The target is a cupin domain from Gammaproteobacteria, and the binder is a 68-residue helical minibinder.

Target sequence: MPKVSRSDEALVEQLHSLVFSDSKSREVIDMGFKEALAIFEGPDYSLPYSSYNIPISHFSDKIAEEQQGMVNLCRVFILRAGCKMPRPEIHRNSIQRLVSFRGEGTIFSATPGGIDMTFNGCQIVSPDSNESSIEKNWDVVPMNTWHFPVAGDNEDWFTVTFHSVPEAEIVDEYAE

Starting binder sequence: RRRSSFRFVSFQLRSMANAGDDEAVERISFHLKILADDPEELAEFIEAAREIVGEERAERLLERARAR

In silico complex, binder last:
């Protein structure tokens, strides 16, 4: 799998089961998306995206003991249909493991070296797609990797992201 | 990076203020659970709730949310 390494496969499989097969985890994720959706109702809100952060402690009983500490934040994220994040982002100290929950989109990623680096797209689809597989549902963005998401045109793109560090510790930069 | 550099709490609370009390209690209870380990953000959320929802209503909703 070109975007999920062999060392990541077991963790990604557990996270996949947590997101799609565990009813208690799904309930928390659904409430997070409800709150993220509510942001768009603001009369002065004009951005094409919203999110809600959930500490991993709300899911920790669903992660095997040997993998505790490898993920420390869950973020639900919504990007409006046909929109892209306006600036590339880099997570200096966090590995981002992202799954398409509803809809589809593309994560464009560059190697380290600057904002003008060539970006390569990785399209991911939600599990209800006819050609779905875990390999096609997930993208893994390593630390220090410039990236930006682009939502498909047909519906808003709902994603669940797991970061390797807690929200308070994430070091993010945005391209100028 | 500041932890609270971009937060949506005021939009979420305005949405809750327009909802019926049962829905607002459910959503406030969820936020209280999510923020339980961050006393500073929890205090900010509670203060914002009083300002946006109204002090009397917020106290009633918070009391119900804490009891769950």
């Amino acid at each position: 799998m070109p975007k999920v390494s062999r060392s990541d496969e077991a963790l990604v499989e557990q996270l996949h089961s947590l997101v799609f097969s565990d009813s208690k985890s799904r309930e928390v994720i659904d409430m997070g998306f409800k709150e993220a959706l509510a942001i768009f109702e603001g009369p002065d809100y004009s951005l094409p995206y919203s999110s809600y952060n959930i500490p991993i402690s709300h899911f920790s009983d669903k992660i095997a003991e040997e993998q505790q500490g490898m993920v420390n934040l869950c973020r639900v994220f919504i990007l409006r249909a046909g929109c892209k994040m306006p600036r590339p982002e880099i997570h200096r100290n966090s590995i981002q493991r992202l799954v398409s929950f509803r809809g589809e989109g593309t994560i464009f990623s560059a190697t380290p070296g600057g904002i003008d680096m060539t970006f390569n797209g990785c399209q991911i689809v939600s599990p209800d797609s006819n050609e779905s597989s875990i390999e096609k549902n997930w993208d893994v963005v390593p630390m220090n990797t410039w990236h930006f998401p682009v939502a498909g045109d047909n519906e808003d793109w709902f994603t669940v992201t797991f970061h390797s560090v807690p929200e308070a510790e994430i070091v993010d930069e945005y391209a100028e | 990076r500041r932890r609270s550099s971009f937060r949506f709490v005021s939009f979420q609370l305005r949405s809750m203020a327009n909802a019926g009390d049962d829905e607002a209690v459910e959503r406030i209870s969820f936020h209280l659970k999510i923020l339980a380990d961050d006393p500073e953000e929890l205090a900010e959320f509670i203060e914002a709730a009083r300002e946006i929802v109204g002090e009397e209503r917020a106290e009633r909703l918070l009391e119900r949310a804490r009891a769950r």

The binding site combines a helical stretch of the target, from Val28 to Glu41, with the neighbouring Gly42 and Tyr45, the strand residues Tyr52 to Pro55, and His58. It offers greasy and aromatic surface (Met31, Ile39, Tyr45, Tyr52) alongside charged groups (Lys34, Glu35, Glu41). All structures here are computed models, and every change in binding is a prediction, not a measurement. Each variant is compared with the baseline, the best design so far.

### Trial 1: position 31

The mutation is histidine 31 to asparagine, in the binder's second helix. His31 hydrogen-bonds to the target's Glu35 and Tyr52 and packs against both.

The asparagine 31 variant is likely to bind the target more avidly than the starting design, and it becomes the baseline. Asn31 keeps its hydrogen bond and packing with Tyr52 but gives up Glu35. Elsewhere, binder Ser5 gains contact with Tyr174 and Phe6 with Tyr49, while Ser15 loses its bond to Glu41. The smaller polar side chain may simply fit better here.

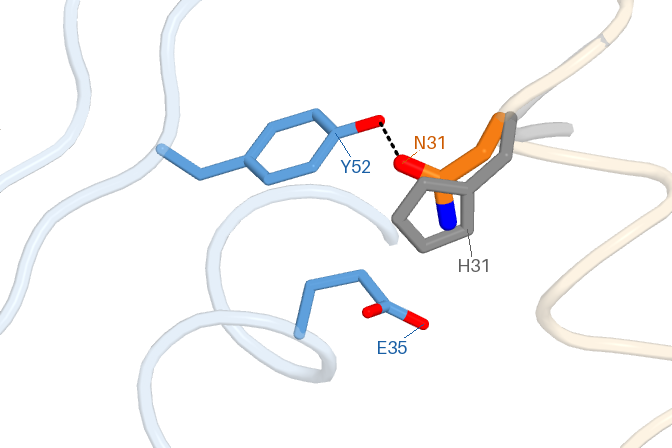
Histidine 31 to asparagine, with the old side chain gray, the new one orange, and target residues Glu35 and Tyr52 blue. Each close-up shows one of several predicted models, with close polar atoms joined by dashes; a bond that most other predictions lack is treated as absent in the text.

### Trial 2: positions 11 and 12

Two mutations in the first helix come together: phenylalanine 11 to alanine and glutamine 12 to glutamate. Phe11 packs on the target's Tyr45; Gln12 hydrogen-bonds to Glu35 and lies against Tyr52.

The modelled complex between the target and this double variant binds far less tightly than the baseline, which stands. The variant has no reliable predicted pose, so new contacts cannot be read. Alanine offers less greasy surface, and glutamate would bring negative charge towards Glu35; either could contribute.

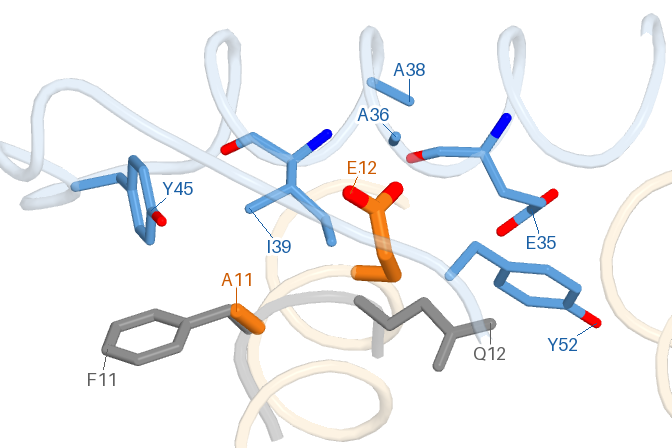
Phenylalanine 11 to alanine and glutamine 12 to glutamate, laid onto the earlier pose near target residues Glu35, Ile39, Tyr45 and Tyr52.

### Trial 3: positions 30 and 33

Both mutations are in the second helix: phenylalanine 30 to methionine and lysine 33 to glutamate. Phe30 packs on the target's Met31, Gly32, Glu35 and Tyr52, whereas Lys33 only grazes His58.

Provided both mutations are present, the binder's hold on the target is predicted to loosen severely, so the baseline is unchanged. The model again gives no trustworthy placement. Losing an aromatic ring from a well-packed position is a plausible cause, but the charge reversal at position 33 cannot be excluded.

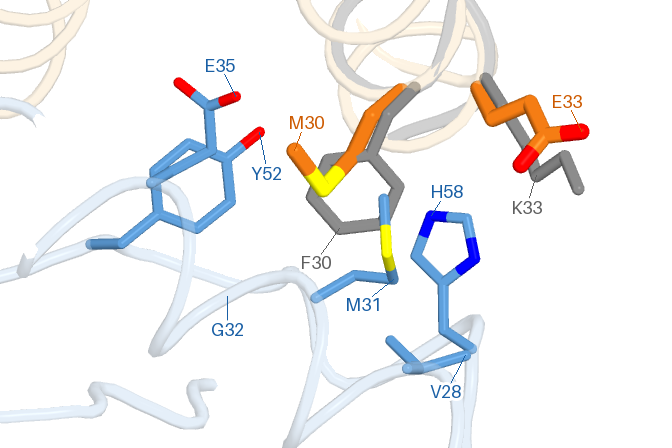
Phenylalanine 30 to methionine and lysine 33 to glutamate, laid onto the earlier pose near target residues Met31, Glu35, Tyr52 and His58.

### Trial 4: positions 5 and 8

The mutations are serine 5 to glycine, in the loop before the first helix, and phenylalanine 8 to leucine, within that helix. Ser5 hydrogen-bonds to the target's Glu89 and Tyr174 and packs on the latter. Phe8 packs on Ile39, Tyr45, Tyr49, Ser50 and Ser51.

The glycine 5, leucine 8 form of the binder is predicted to grip the target more tightly, and it becomes the baseline. Gly5 now hydrogen-bonds to Tyr49 through its backbone, and Leu8 packs on Ile39 and Ser50. These contacts are fewer than before, so they do not explain the gain, nor can it be assigned to either mutation.

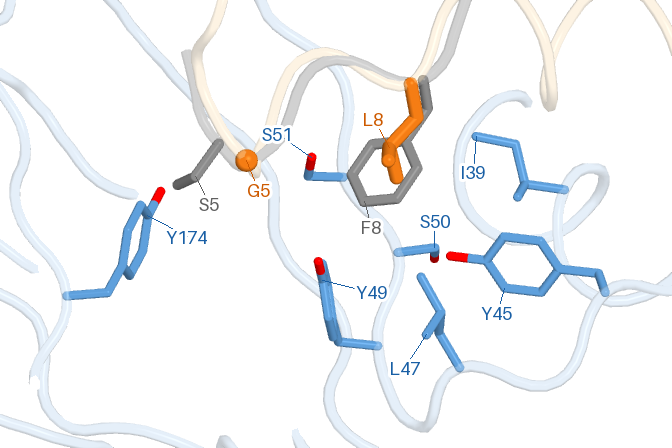
Serine 5 to glycine and phenylalanine 8 to leucine, with target residues Ile39, Tyr45, Tyr49, Ser50 and Tyr174.

### Trial 5: position 33

A single mutation, lysine 33 to histidine, returns to the second helix. Lys33 makes only marginal contact with the target's His58.

In the event of this mutation, affinity for the target will probably decrease, and the baseline is kept. His33 does pack on His58, so the variant gains a contact and still scores as the weaker binder. The contacts offer no explanation.

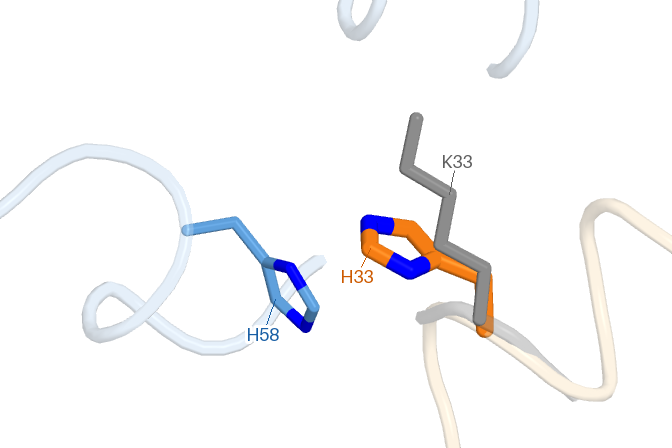
Lysine 33 to histidine, beside target residue His58.

### Trial 6: positions 6 and 31

Phenylalanine 6 to tryptophan, in the first helix, is paired with asparagine 31 to isoleucine, in the second. Phe6 packs on the target's Tyr49, Arg75, Phe77 and Met85, and its backbone hydrogen-bonds to Ser51. Asn31 hydrogen-bonds to Tyr52 and packs on it.

This double variant is likely to bind the target much less avidly than the baseline, which remains in place. No dependable pose emerges. Isoleucine cannot replace the side-chain hydrogen bond to Tyr52, and tryptophan may be too large for its surroundings, but the two effects are not separated.

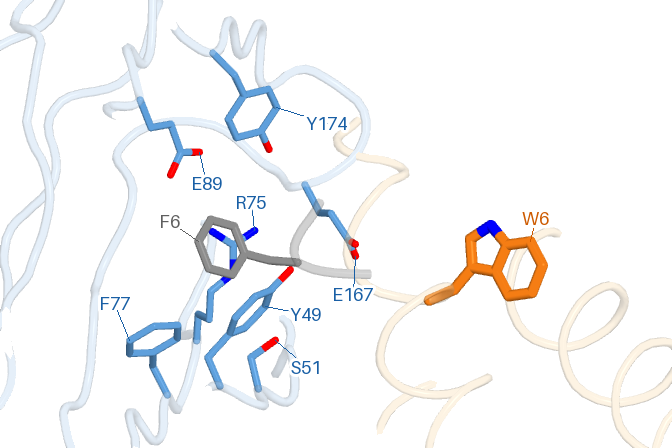
Phenylalanine 6 to tryptophan, laid onto the earlier pose near target residues Tyr49, Ser51, Arg75 and Phe77.

### Trial 7: positions 11 and 12

The first helix carries two mutations: phenylalanine 11 to isoleucine and glutamine 12 to arginine. Phe11 packs on the target's Tyr45. Gln12 hydrogen-bonds to Glu35 and packs on Ile39 and Tyr52.

The complex between the target and this variant is predicted to bind more tightly than the baseline, and the variant takes its place. The binder shifts in its pose. Ile11 packs on Ile39, Gly42 and Tyr45, while Arg12 forms a salt bridge with Glu35 and packs on it, Ile39 and Tyr52. Ser15 now bonds to Glu41 instead of the backbone of Ala38, and the backbone bond from Ile34 to His58 is lost. The new pairing of opposite charges probably helps, though the mutations were made together.

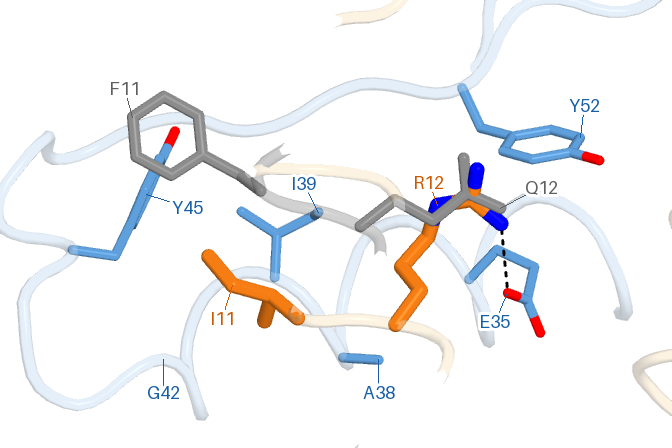
Phenylalanine 11 to isoleucine and glutamine 12 to arginine, with target residues Glu35, Ile39, Gly42, Tyr45 and Tyr52.

### Trial 8: positions 2 and 15

The mutations are arginine 2 to asparagine, in the N-terminal loop, and serine 15 to aspartate, in the first helix. Arg2 has no steady contact with the target; Ser15 hydrogen-bonds to Glu41.

Provided both are present, the binder's hold on the target is expected to loosen greatly, and the baseline carries on. The predicted pose is too uncertain to interpret. Aspartate would place a negative charge near that of Glu41, a likely source of repulsion.

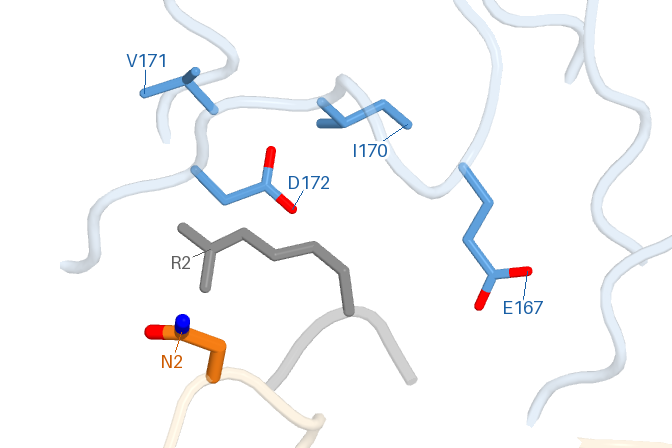
Arginine 2 to asparagine, laid onto the earlier pose near target residues Glu167, Ile170, Val171 and Asp172.

### Trial 9: positions 2 and 12

Arginine 2 to tyrosine is combined with arginine 12 to histidine. Arg2 again touches nothing steadily, while Arg12 holds its salt bridge with the target's Glu35 and packs on Glu35, Ile39 and Tyr52.

The tyrosine 2, histidine 12 form of the binder is predicted to grip the target far less tightly, leaving the baseline as it was. Tyr2 finds no steady contact either. His12 hydrogen-bonds to Glu35 and packs on Glu35 and Ile39, but the salt bridge and the Tyr52 packing are gone. Leu8 also loses Tyr45, and Asn31 loses Glu35. The missing salt bridge is a likely factor.

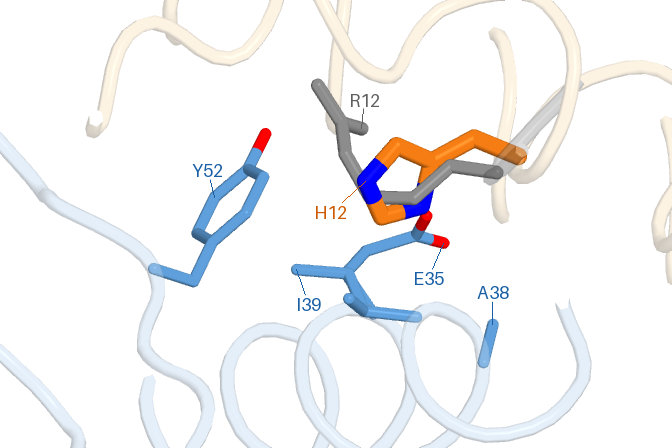
Arginine 12 to histidine, with target residues Glu35, Ala38, Ile39 and Tyr52.

### Trial 10: positions 12 and 26

The mutations are arginine 12 to glutamate and, in the second helix, glutamate 26 to leucine. Arg12 makes the contacts just described; Glu26 packs on the target's Met31.

In the event of both mutations, affinity for the target will probably fall steeply, and the baseline holds its place. No pose can be trusted. At position 12, attraction to Glu35 would give way to repulsion between like charges, although the change at position 26 may also matter.

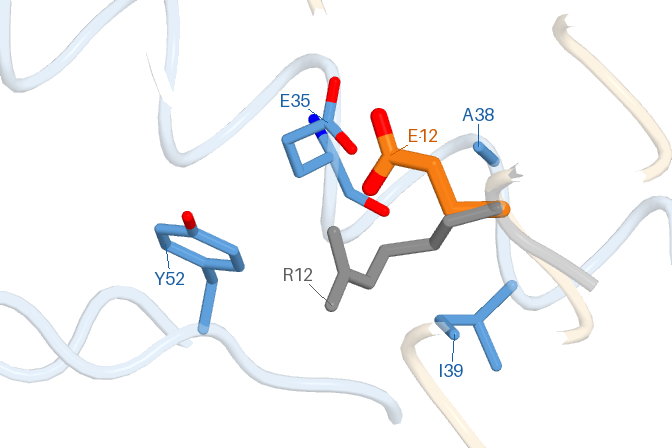
Arginine 12 to glutamate, laid onto the earlier pose near target residues Glu35, Ala38, Ile39 and Tyr52.

### Trial 11: position 12

Here arginine 12 to serine stands alone, replacing the side chain that bridges to the target's Glu35 and packs on Ile39 and Tyr52.

The serine 12 variant is likely to bind the target far less avidly than the baseline, which is retained. Ser12 keeps only a hydrogen bond to Glu35. Ile11 loses Gly42, Ser15 loses Glu41, and Asn31 loses Glu35; a new salt bridge from Glu26 to Lys34 does not make up for this. Serine is probably too short and uncharged to do arginine's work.

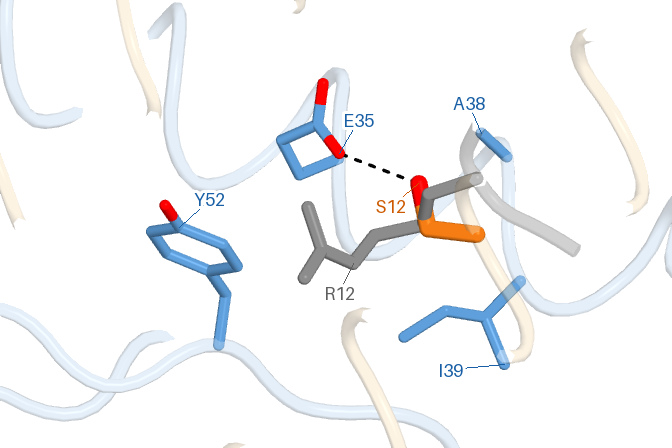
Arginine 12 to serine, with target residues Glu35, Ala38, Ile39 and Tyr52.

### Trial 12: positions 8 and 15

Two first-helix mutations are made: leucine 8 to glutamine and serine 15 to glutamate. Leu8 packs on the target's Ile39 and Tyr45, and Ser15 hydrogen-bonds to Glu41.

The modelled complex between the target and this variant binds far less tightly than the baseline, so nothing is carried forward. Its pose is unresolved. A polar group against greasy surface and a negative charge near Glu41 are both unfavorable on general grounds.

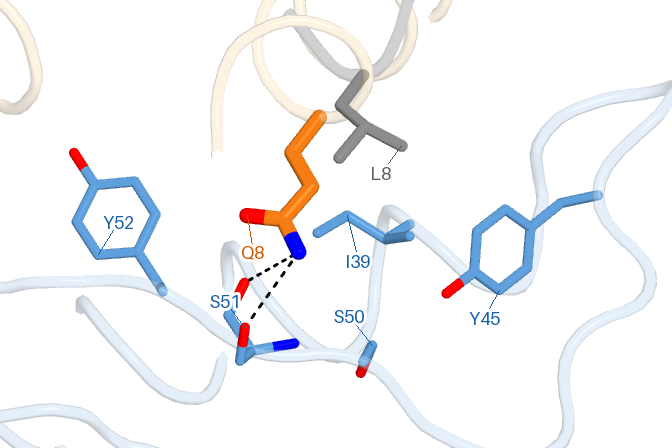
Leucine 8 to glutamine, near target residues Ile39, Tyr45, Ser50 and Tyr52.

### Trial 13: positions 12 and 31

Arginine 12 to lysine is joined by asparagine 31 to tryptophan. Arg12 bridges to the target's Glu35, and Asn31 hydrogen-bonds to Glu35 and Tyr52.

Provided both mutations are present, the binder's hold on the target will, by prediction, loosen badly; the baseline persists. The contacts cannot be modelled with confidence. Lysine preserves the positive charge, so the bulky, less polar tryptophan may be the larger problem, but this pair cannot settle it.

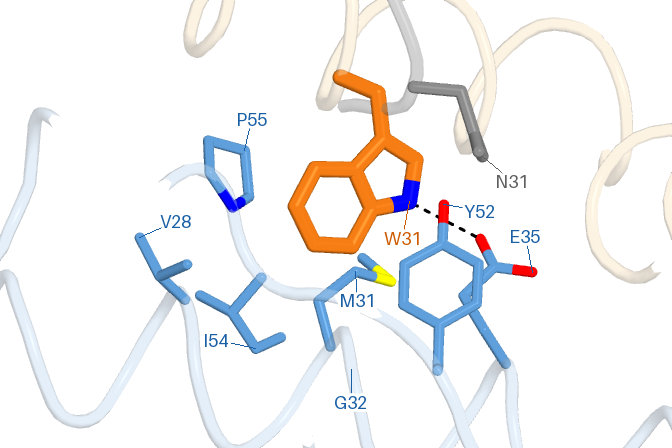
Asparagine 31 to tryptophan, near target residues Met31, Glu35, Tyr52 and Ile54.

### Trial 14: positions 1 and 27

The mutations are arginine 1 to lysine, at the N-terminus, and arginine 27 to leucine, in the second helix. Arg1 has no steady target contact. Arg27 packs on the target's Lys34 and forms a salt bridge with Glu35.

The lysine 1, leucine 27 form of the binder is predicted to grip the target much less tightly, and the baseline is not replaced. There is no confident placement to examine. Leucine cannot form the salt bridge to Glu35, which probably counts against it.

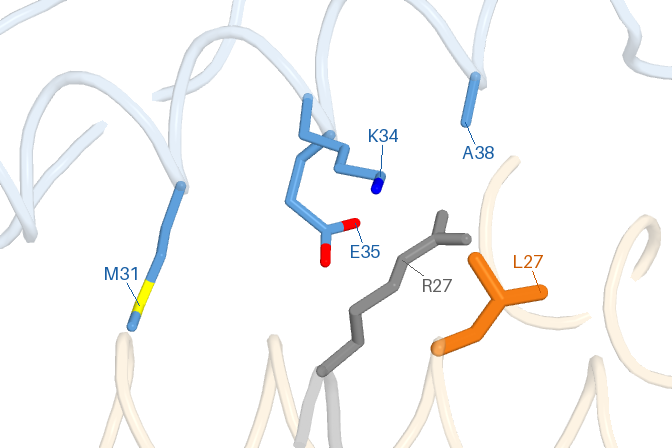
Arginine 27 to leucine, near target residues Met31, Lys34, Glu35 and Ala38.

### Trial 15: positions 12 and 16

Both mutations lie in the first helix: arginine 12 to threonine and methionine 16 to tryptophan. Arg12 is bridged to the target's Glu35, which Met16 scarcely reaches.

In the event of both mutations, affinity for the target will probably drop sharply, and the baseline survives. The pose is again indeterminate. Threonine lacks the charge for the salt bridge, while the effect of the larger Trp16 is unknown.

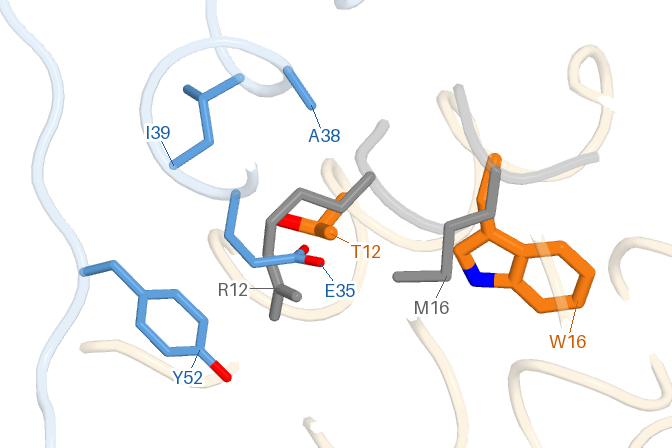
Arginine 12 to threonine and methionine 16 to tryptophan, near target residues Glu35, Ala38, Ile39 and Tyr52.

### Trial 16: position 27

Arginine 27 to lysine is tested by itself. Arg27 packs on the target's Lys34 and pairs with Glu35.

The lysine 27 variant is likely to bind the target far less avidly than the baseline, which stays. No reliable contacts are available to explain the size of the loss. Since lysine is also positively charged, charge alone appears insufficient at this position.

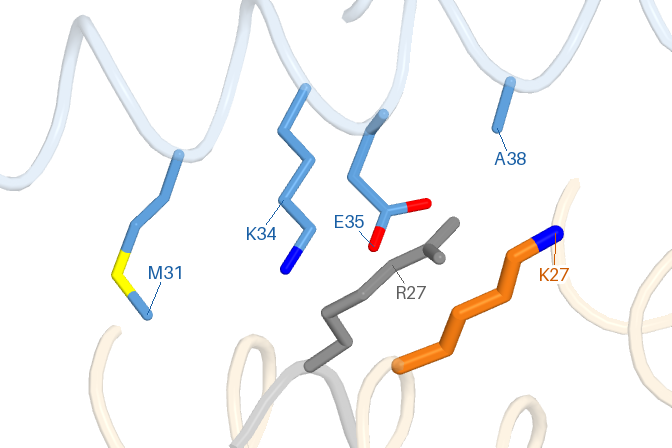
Arginine 27 to lysine, near target residues Met31, Lys34, Glu35 and Ala38.

### Trial 17: positions 3 and 11

Arginine 3 to phenylalanine, in the N-terminal loop, accompanies isoleucine 11 to methionine. Arg3 has no steady contact; Ile11 packs on the target's Ile39, Gly42 and Tyr45.

The complex between the target and this variant is predicted to bind far less tightly than the baseline. Phe3 gains packing on Tyr45 and Leu47, while Met11 keeps Gly42 and Tyr45 but loses Ile39. That single lost contact hardly accounts for so large a drop, and the two mutations are not separated.

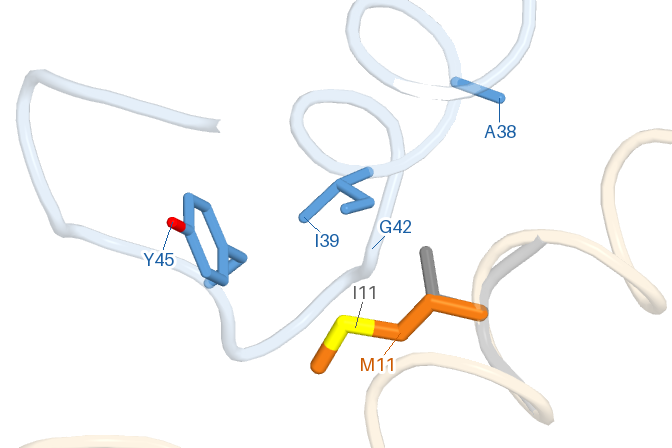
Isoleucine 11 to methionine, with target residues Ala38, Ile39, Gly42 and Tyr45.

### Final design

The best design is the variant from Trial 7, carrying glycine 5, leucine 8, isoleucine 11, arginine 12 and asparagine 31. It is predicted to bind far better than the starting design, through a confidently modelled interface.

Final binder sequence: RRRSGFRLVSIRLRSMANAGDDEAVERISFNLKILADDPEELAEFIEAAREIVGEERAERLLERARAR

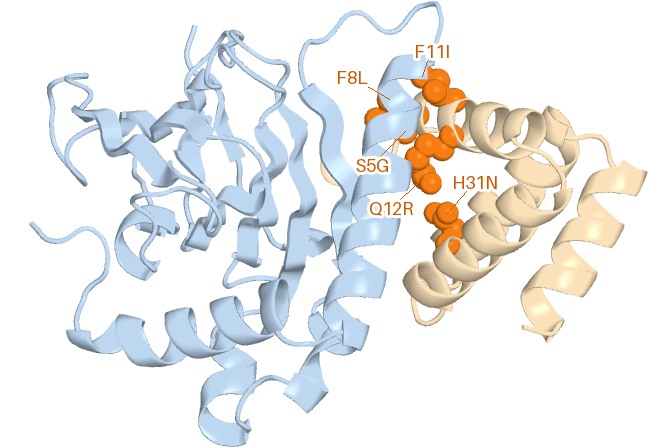
The whole final complex, with the target pale blue, the binder pale orange, and side chains that differ from the start shown as orange spheres.

### What this target wants from a binder

The predictions favor a greasy face flanked by well-placed charge. On the first helix, leucine 8 and isoleucine 11 cover the target's Ile39 and Tyr45. Phenylalanine also serves at both positions in earlier baselines, while glutamine at 8, and alanine or methionine at 11, appear only in losing pairs. On the second helix, phenylalanine 30 and isoleucine 34 pack around Tyr52; methionine at 30 fails alongside another mutation, and position 34 is never varied.

The clearest demand is for arginine facing Glu35. At position 12, serine alone is far worse, and histidine, glutamate, lysine and threonine all lose in combinations. At position 27, even lysine alone is far worse.

Asparagine suits position 31 better than histidine, with isoleucine and tryptophan losing in pairs. Serine 15 is best left near Glu41, since both acidic replacements fail, though never in isolation. Lysine 33 is preferable to histidine, for reasons the contacts do not show. Above all, the predictions advise against adding negative charge near Glu35 or Glu41, and against trading away the arginines that meet Glu35.